# Minibinder variants against a Patescibacteria RelE/StbE toxin

The target is a type II toxin-antitoxin system mRNA interferase toxin of the RelE/StbE family, from the Patescibacteria group.

Target sequence: MIVTTTRKFDKKFRKQSIQIKTAFKNRVEIFLKNSDDPILKIHRLSGKLRDLWSFNVTGDVRVVFDRSRREIAIFVDIGTHSELYS

Starting minibinder sequence: MEEMRRLLEELGKAKPEEAGQVVYKMNRLFGEAKSKSEIEGYVSIILEAIEEERVDEDAARALVSLMKFFYDPELSKDEELKRRFQRAKERYN

The predicted pose of the binder on its target:
Amino acid sequence: MIVTTTRKFDKKFRKQSIQIKTAFKNRVEIFLKNSDDPILKIHRLSGKLRDLWSFNVTGDVRVVFDRSRREIAIFVDIGTHSELYS
Amino acid sequence: MEEMRRLLEELGKAKPEEAGQVVYKMNRLFGEAKSKSEIEGYVSIILEAIEEERVDEDAARALVSLMKFFYDPELSKDEELKRRFQRAKERYN
């Protein structure tokens, strides 16, 4: 599966701490190798984010992504639970 | 540098189901880099492939995203590389 990002993701990613950015790089490597790896805690979202998915980065921080296209994941958002789901 | 060029050739020939493993290997090269100069070398090689249209549009978007994870143009002293990267971002982002 290849990965692309949106402008919204890029803007929010740029503002993340160095610790979050480092953890993200490690999680993206795992995601690229096997997007079903249990350490990612991937799950489908509901409500307004229906048909989107999330994976854990570190602590309460997650990436929201679209995988509706086969073999392509689109990272659309990054943030804490409250930032993403409020 | 030779490995990144070889991976780009492989990506240019890859079927959609194969592209992810090639990009994974490129991600590993970026993660194993030991200097900013090495990162910038990888970026230059990738940008060359994009500019010469040696990869399709989906691959180009994925490569731009990969470079965004590891390359910070605001910290770059190579103004030509920075300009090339910004142009690729505008086209494929």
């Amino acid at each position: 599966m290849i990965v692309t990002t949106t402008r919204k993701f890029d803007k929010k990613f740029r503002k993340q701490s160095i610790q979050i950015k480092t953890a993200f790089k490690n999680r993206v490597e795992i995601f690229l190798k096997n997007s079903d790896d249990p350490i990612l805690k991937i799950h489908r979202l509901s409500g307004k984010l229906r048909d989107l998915w999330s994976f854990n980065v570190t602590g309460d921080v997650r990436v929201v992504f679209d995988r509706s296209r086969r073999e392509i994941a689109i990272f659309v958002d990054i943030g804490t639970h409250s930032e993403l789901y409020s | 540098m030779e490995e990144m060029r070889r991976l780009l050739e492989e990506l240019g020939k890859a079927k959609p189901e194969e592209a992810g493993q090639v990009v994974y290997k490129m991600n590993r090269l970026f993660g194993e880099a030991k200097s900013k100069s090495e990162i910038e070398g990888y970026v230059s090689i990738i940008l060359e492939a994009i500019e010469e249209e040696r990869v399709d549009e989906d691959a180009a978007r994925a490569l731009v995203s990969l470079m965004k994870f590891f390359y910070d143009p605001e910290l770059s002293k190579d103004e030509e590389l920075k300009r090339r990267f910004q142009r690729a971002k505008e086209r494929y982002n």

Every structure and effect on binding described here comes from computation, not experiment.

## p.Asp58Glu

Think of p.Asp58Glu as a large downgrade to predicted binding. Asp58, in binder helix 4, forms a salt bridge with target Arg69 and rests against target Ile72. Glutamate keeps the charge but adds a methylene group, so the site may depend on aspartate's shorter reach. The mutant cannot be placed reliably on the target, which leaves this an inference. The starting design remains the parent sequence, on which the next mutant is built.

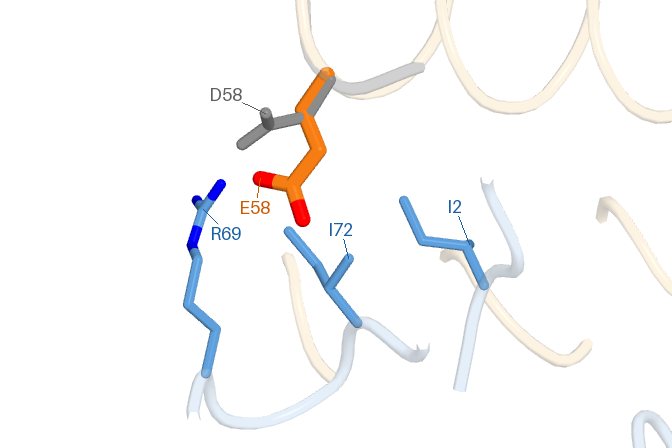
The p.Asp58Glu mutant laid onto the parent's pose, with the old side chain in gray, the new one in orange and target Ile2, Arg69 and Ile72 in blue. These views use one predicted model apiece and draw its polar contacts as dashes; a bond that most other predictions lack is treated as absent in the text.

## p.Phe69Leu

Introducing p.Phe69Leu into the binder sharply decreases its predicted affinity. Phe69, also in helix 4, lies against target Thr5, Phe24 and Val28, while its backbone hydrogen-bonds to target Lys25. With leucine, no dependable binding pose emerges. Hydrophobicity alone seems insufficient for this patch, which may need a broad, flat ring. Phe69 stays.

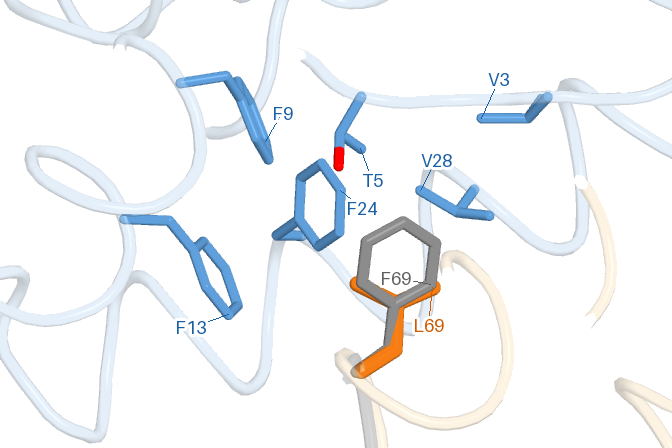
The p.Phe69Leu mutant laid onto the parent's pose, near target residues including Thr5, Phe24 and Val28.

## p.Ala19Lys

In the presence of p.Ala19Lys, modelled binding appears greatly enhanced. Position 19, in binder helix 2, only grazes target Ile2 as either alanine or lysine, so direct contacts do not explain the gain. A longer-range effect of the positive charge is one possibility. Lys19 joins the parent sequence.

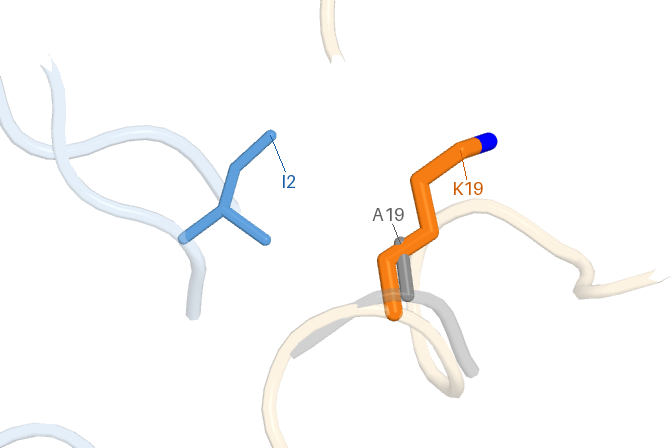
The p.Ala19Lys replacement beside target Ile2.

## p.Ile39Thr

p.Ile39Thr: essentially no change in predicted binding. Neither the hydrophobic isoleucine nor the smaller, polar threonine makes a lasting contact with the target from this position in binder helix 3, which fits the neutral result. The parent sequence keeps Ile39.

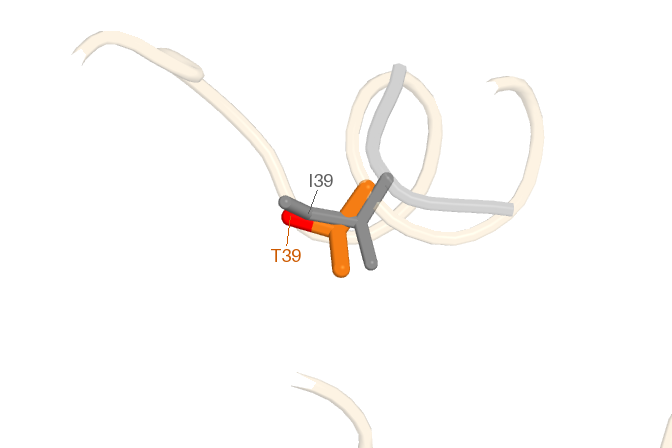
The p.Ile39Thr replacement, with no target residue near enough to draw.

## p.Lys19Glu

Once p.Lys19Glu is in the sequence, predicted affinity is far lower. Lys19 only brushes target Ile2, yet reversing its charge leaves the binder without a trustworthy pose. This is consistent with an electrostatic preference around this part of helix 2, although no contact identifies a charged partner. Lys19 is retained.

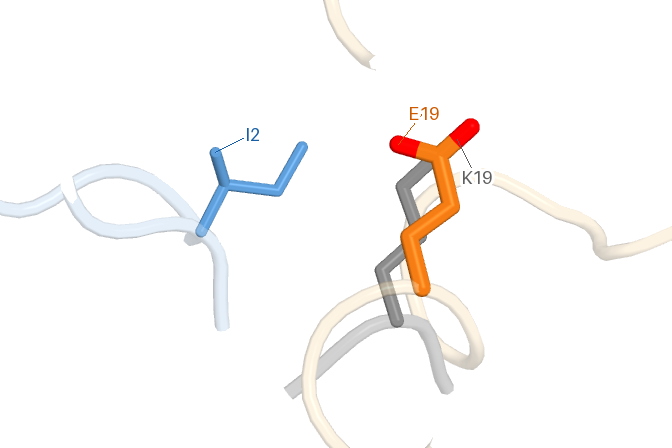
The p.Lys19Glu replacement beside target Ile2.

## p.Ala59Arg

With p.Ala59Arg, the binder is expected to bind much less tightly. Ala59 in helix 4 makes glancing contact with target Ile2, whereas arginine finds no consistent partner. So small a lost contact hardly explains the drop, but a long, charged side chain may be unwelcome near this hydrophobic residue. Ala59 stays.

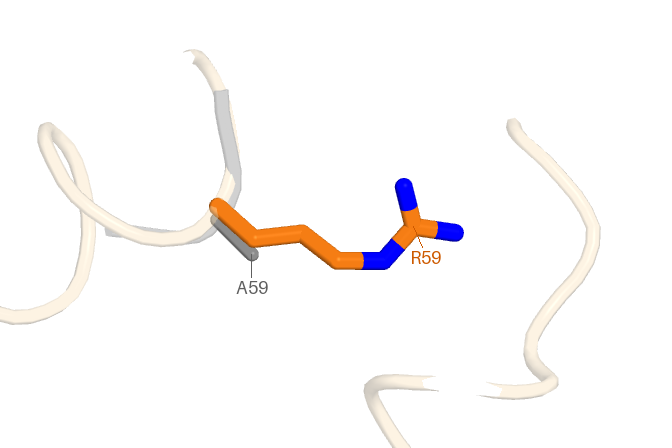
The p.Ala59Arg replacement, with no target residue close enough to show.

## p.Tyr24Ala

Think of p.Tyr24Ala as an upgrade to predicted binding. Tyr24 in binder helix 2 lies across target Glu29, Leu32 and Lys33, and alanine still reaches Leu32 and Lys33. Meanwhile, binder Asn27 leaves target Leu32, settles against Glu29 and gains a hydrogen bond to the backbone of target Lys25. Removing the bulky ring plausibly lets helix 2 sit more favorably against the target helix. The parent sequence now carries p.Ala19Lys/p.Tyr24Ala.

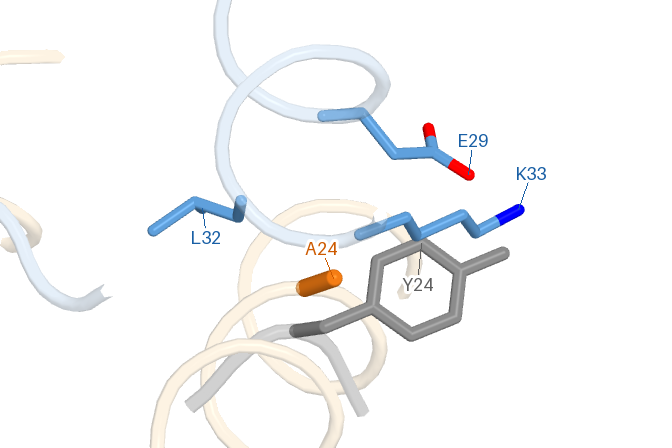
The p.Tyr24Ala replacement with target Glu29, Leu32 and Lys33.

## p.Lys19Ala

Introducing p.Lys19Ala greatly decreases the binder's computed affinity. Both side chains merely skim target Ile2. Elsewhere, binder Phe69 gains contact with target Val28 and binder Asn27 loses contact with target Glu29, shifts that do not clearly account for the loss. The reversion shows that the modelled benefit of Lys19 persists alongside Ala24, and the lysine stays.

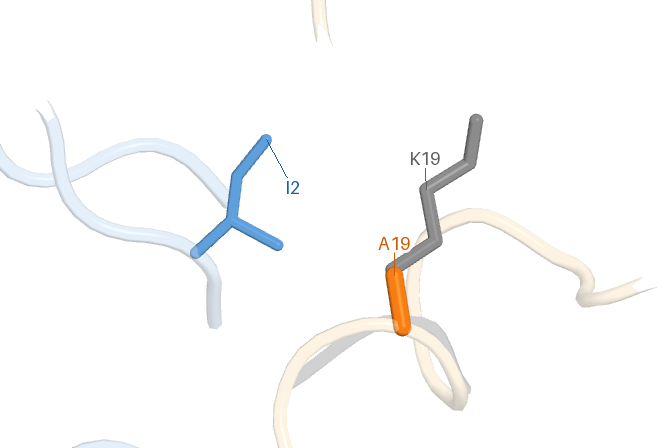
The p.Lys19Ala replacement next to target Ile2.

## p.Asn27Leu

In the presence of p.Asn27Leu, predicted binding appears largely unaffected. Asn27 in helix 2 hydrogen-bonds to the backbone of target Lys25 and touches Glu29. Leucine gives these up for contact with target Val28, and binder Arg28 also loses its packing against Glu29. The new hydrophobic contact may roughly offset the losses. The parent sequence keeps Asn27.

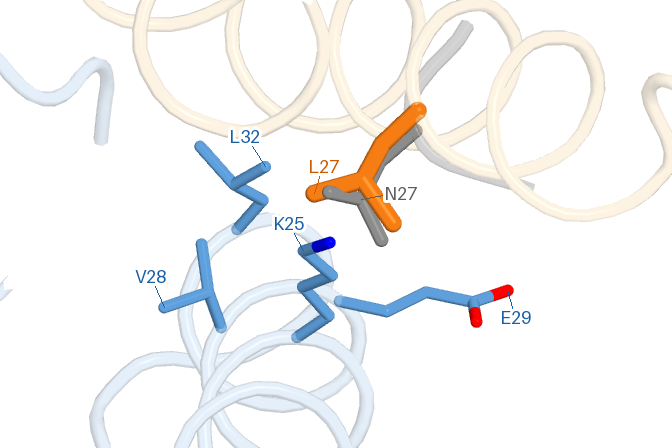
The p.Asn27Leu replacement with target Lys25, Val28, Glu29 and Leu32.

## p.Arg28Tyr

p.Arg28Tyr: a much worse binder, by prediction. Arg28 in helix 2 lies against target Glu29, close to the like charge of target Lys33. Tyrosine still touches Glu29 and removes that possible repulsion, but it cannot complement the glutamate's negative charge. The attraction to Glu29 probably matters more, and Arg28 stays.

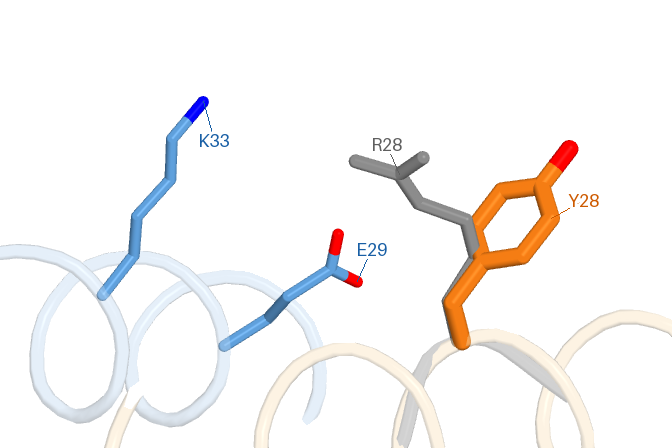
The p.Arg28Tyr replacement with target Glu29 and Lys33.

## p.Ala59Ile

Once p.Ala59Ile is in the sequence, computed affinity is about the same. Isoleucine, like alanine, scarcely reaches target Ile2, and a new contact between binder Gln21 and target Lys33 brings no evident benefit. Position 59 thus tolerates some bulk, suggesting that arginine's difficulty is its charge or length. The parent sequence keeps Ala59.

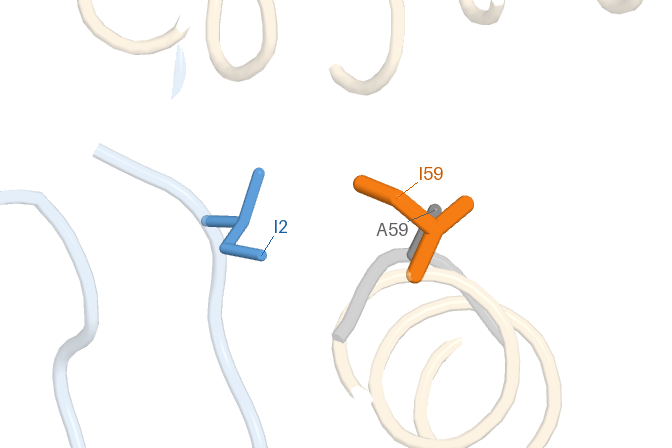
The p.Ala59Ile replacement beside target Ile2.

## p.Arg61Lys

With p.Arg61Lys, the binder is expected to bind about as tightly as before. Either side chain at this helix 4 position makes only marginal contact with target Thr4. The positive charge is conserved, and nothing seems to depend on arginine's guanidinium group. Arg61 is retained.

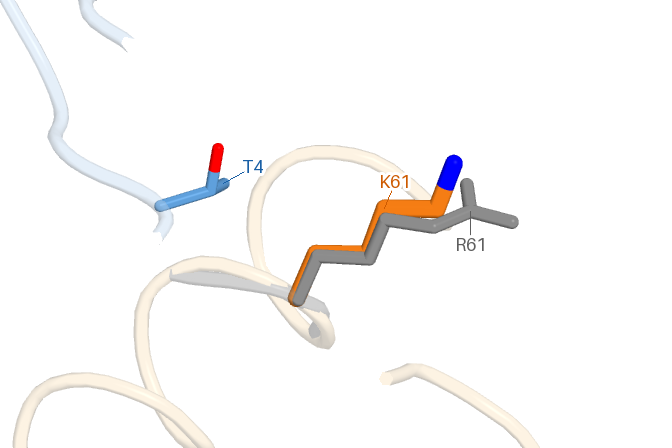
The p.Arg61Lys replacement beside target Thr4.

## p.Phe70Glu

Think of p.Phe70Glu as a severe downgrade to modelled binding. Phe70 in binder helix 4 rests on target Lys25. Glutamate might look like a natural partner for lysine, but the mutant has no reliable pose. Much of a lysine side chain is hydrocarbon, and the ring probably covers that portion in a way a carboxylate cannot. Phe70 stays.

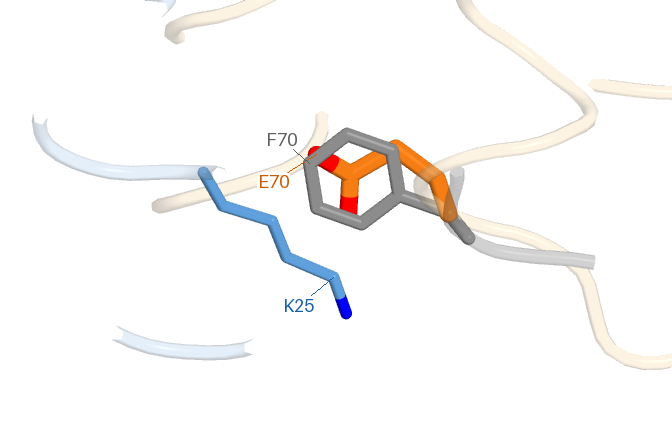
The p.Phe70Glu replacement with target Lys25.

## p.Phe69Met

Introducing p.Phe69Met into the binder steeply lowers its predicted affinity. Methionine keeps the contact with target Phe24, but the packing against Thr5 and the backbone hydrogen bond to Lys25 disappear. Binder Asn27 also loses target Glu29, and a new hydrogen bond from binder Lys68 to the Thr5 backbone does not compensate. As with leucine, a nonaromatic side chain seems a poor substitute for the ring, so Phe69 remains.

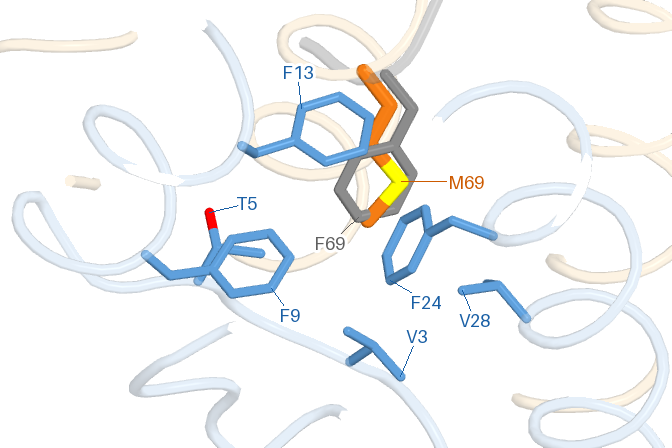
The p.Phe69Met replacement among target residues including Thr5, Phe9, Phe13 and Phe24.

## p.Ala24Gly

In the presence of p.Ala24Gly, computed binding appears strongly diminished. The methyl group of binder Ala24 sits against target Leu32 and Lys33, while glycine only grazes Glu29 and Leu32. Lost packing and glycine's tendency to destabilize helices could both contribute. The parent sequence keeps Ala24.

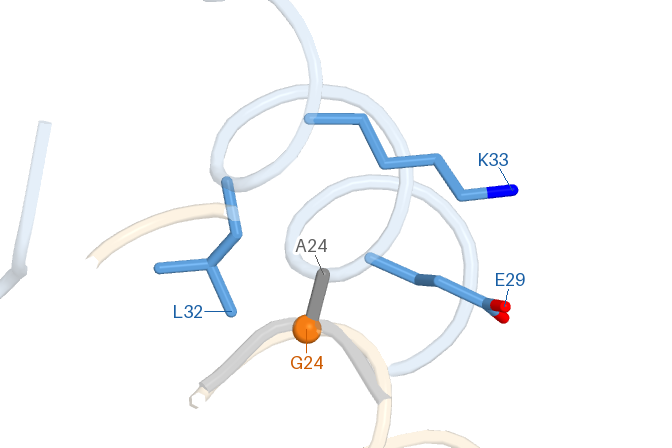
The p.Ala24Gly replacement with target Glu29, Leu32 and Lys33.

## p.Ala62Val

p.Ala62Val: a far weaker binder, as modelled. Ala62 in binder helix 4 nestles against Ile2 on a target strand, and with valine the binder's placement becomes uncertain. The two extra methyl groups may crowd a close fit, and valine's branched side chain is also less suited to a helix. Ala62 stays.

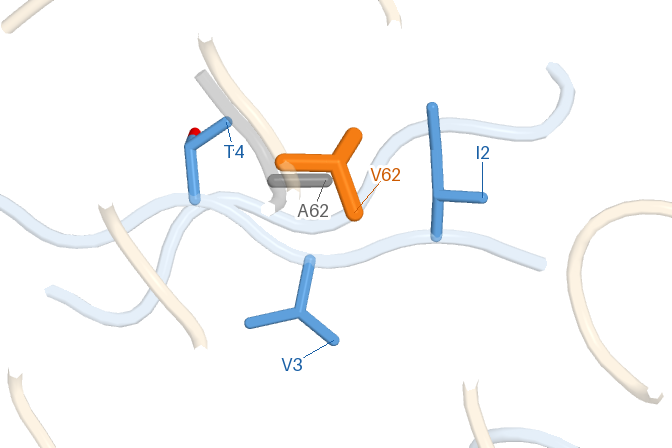
The p.Ala62Val replacement with target Ile2, Val3 and Thr4.

## p.Tyr71Phe

Once p.Tyr71Phe is in the sequence, predicted affinity is essentially unchanged. This binder loop position has no persistent contact with the target before or after, so the tyrosine hydroxyl seems to contribute little to the interface. Tyr71 is retained.

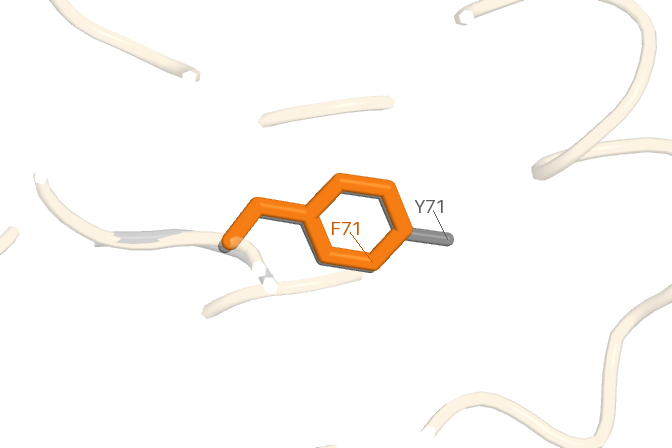
The p.Tyr71Phe replacement, with no target residue near enough to appear.

## p.Ala24Leu

With p.Ala24Leu, the binder is expected to bind far less tightly. Leucine keeps alanine's contacts with target Leu32 and Lys33 and adds Glu29. Binder Asn27, however, shifts onto Leu32 and loses its hydrogen bond to the backbone of target Lys25, and both it and binder Arg28 lose their packing against Glu29. New contacts from binder Arg61 to target Thr4 and from binder Asn93 to target Asp10 do not make up the difference. Like tyrosine, leucine seems bulky enough to displace its neighbors from better interactions. The parent sequence keeps Ala24.

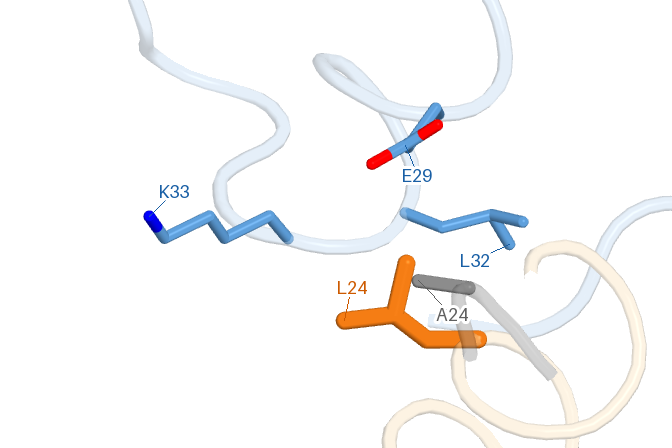
The p.Ala24Leu replacement with target Glu29, Leu32 and Lys33.

## p.Gly31Leu

Think of p.Gly31Leu as an upgrade to computed binding. Gly31 in binder helix 2 has no lasting contact with the target, whereas leucine reaches target Lys25 and Asn26. The added packing, perhaps helped by a steadier helix, seems to outweigh the lost contact between binder Asn27 and target Glu29. Leu31 joins the parent sequence.

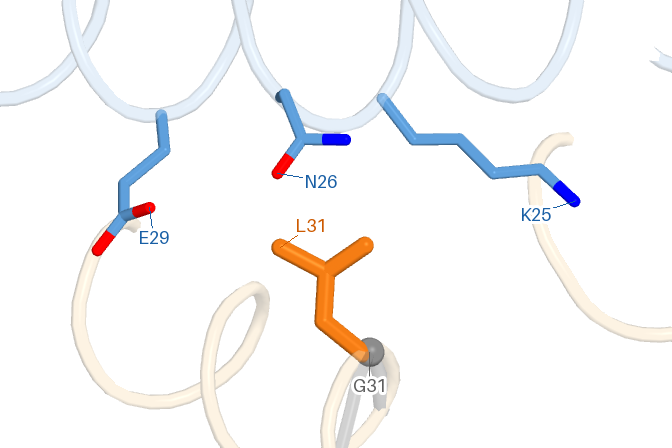
The p.Gly31Leu replacement with target Lys25, Asn26 and Glu29.

## p.Ala19Lys/p.Tyr24Ala/p.Gly31Leu

The best design in the series carries p.Ala19Lys/p.Tyr24Ala/p.Gly31Leu. Its predicted binding is far better than that of the starting design, and its interface is modelled with confidence.

Final minibinder sequence: MEEMRRLLEELGKAKPEEKGQVVAKMNRLFLEAKSKSEIEGYVSIILEAIEEERVDEDAARALVSLMKFFYDPELSKDEELKRRFQRAKERYN

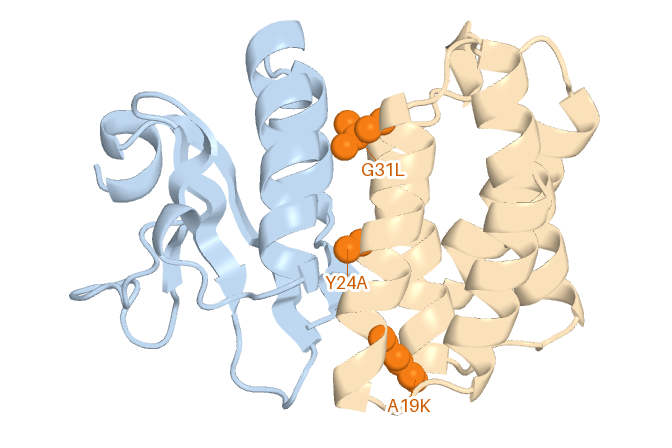
The whole final complex, with the target in pale blue, the binder in pale orange and the side chains of binder Lys19, Ala24 and Leu31 as orange spheres.

## What this target wants from a binder

The predictions favor an interface carried by binder helices 2 and 4. On helix 4, they call for a short acidic side chain at 58 to pair with target Arg69, a small one at 62 against target Ile2, and phenylalanines at 69 and 70, the first against target Thr5 and Phe24 and the second over target Lys25. Binder Ser65 and Lys68 add hydrogen bonds to target Thr5, and Lys68 forms a salt bridge with target Asp10, although no mutant tests either position.

On helix 2, the predictions favor lysine at 19, for reasons the contacts leave open, and alanine at 24 against target Leu32 and Lys33. They also prefer arginine at 28, which forms a salt bridge with target Glu29 in the final model, and leucine at 31 to cover target Lys25 and Asn26. Position 27 accepts either asparagine or leucine.

The choices predicted to weaken binding are glutamate at 19, 58 or 70, alanine at 19, glycine or a bulky side chain at 24, tyrosine at 28, arginine at 59, valine at 62, and leucine or methionine in place of the ring at 69.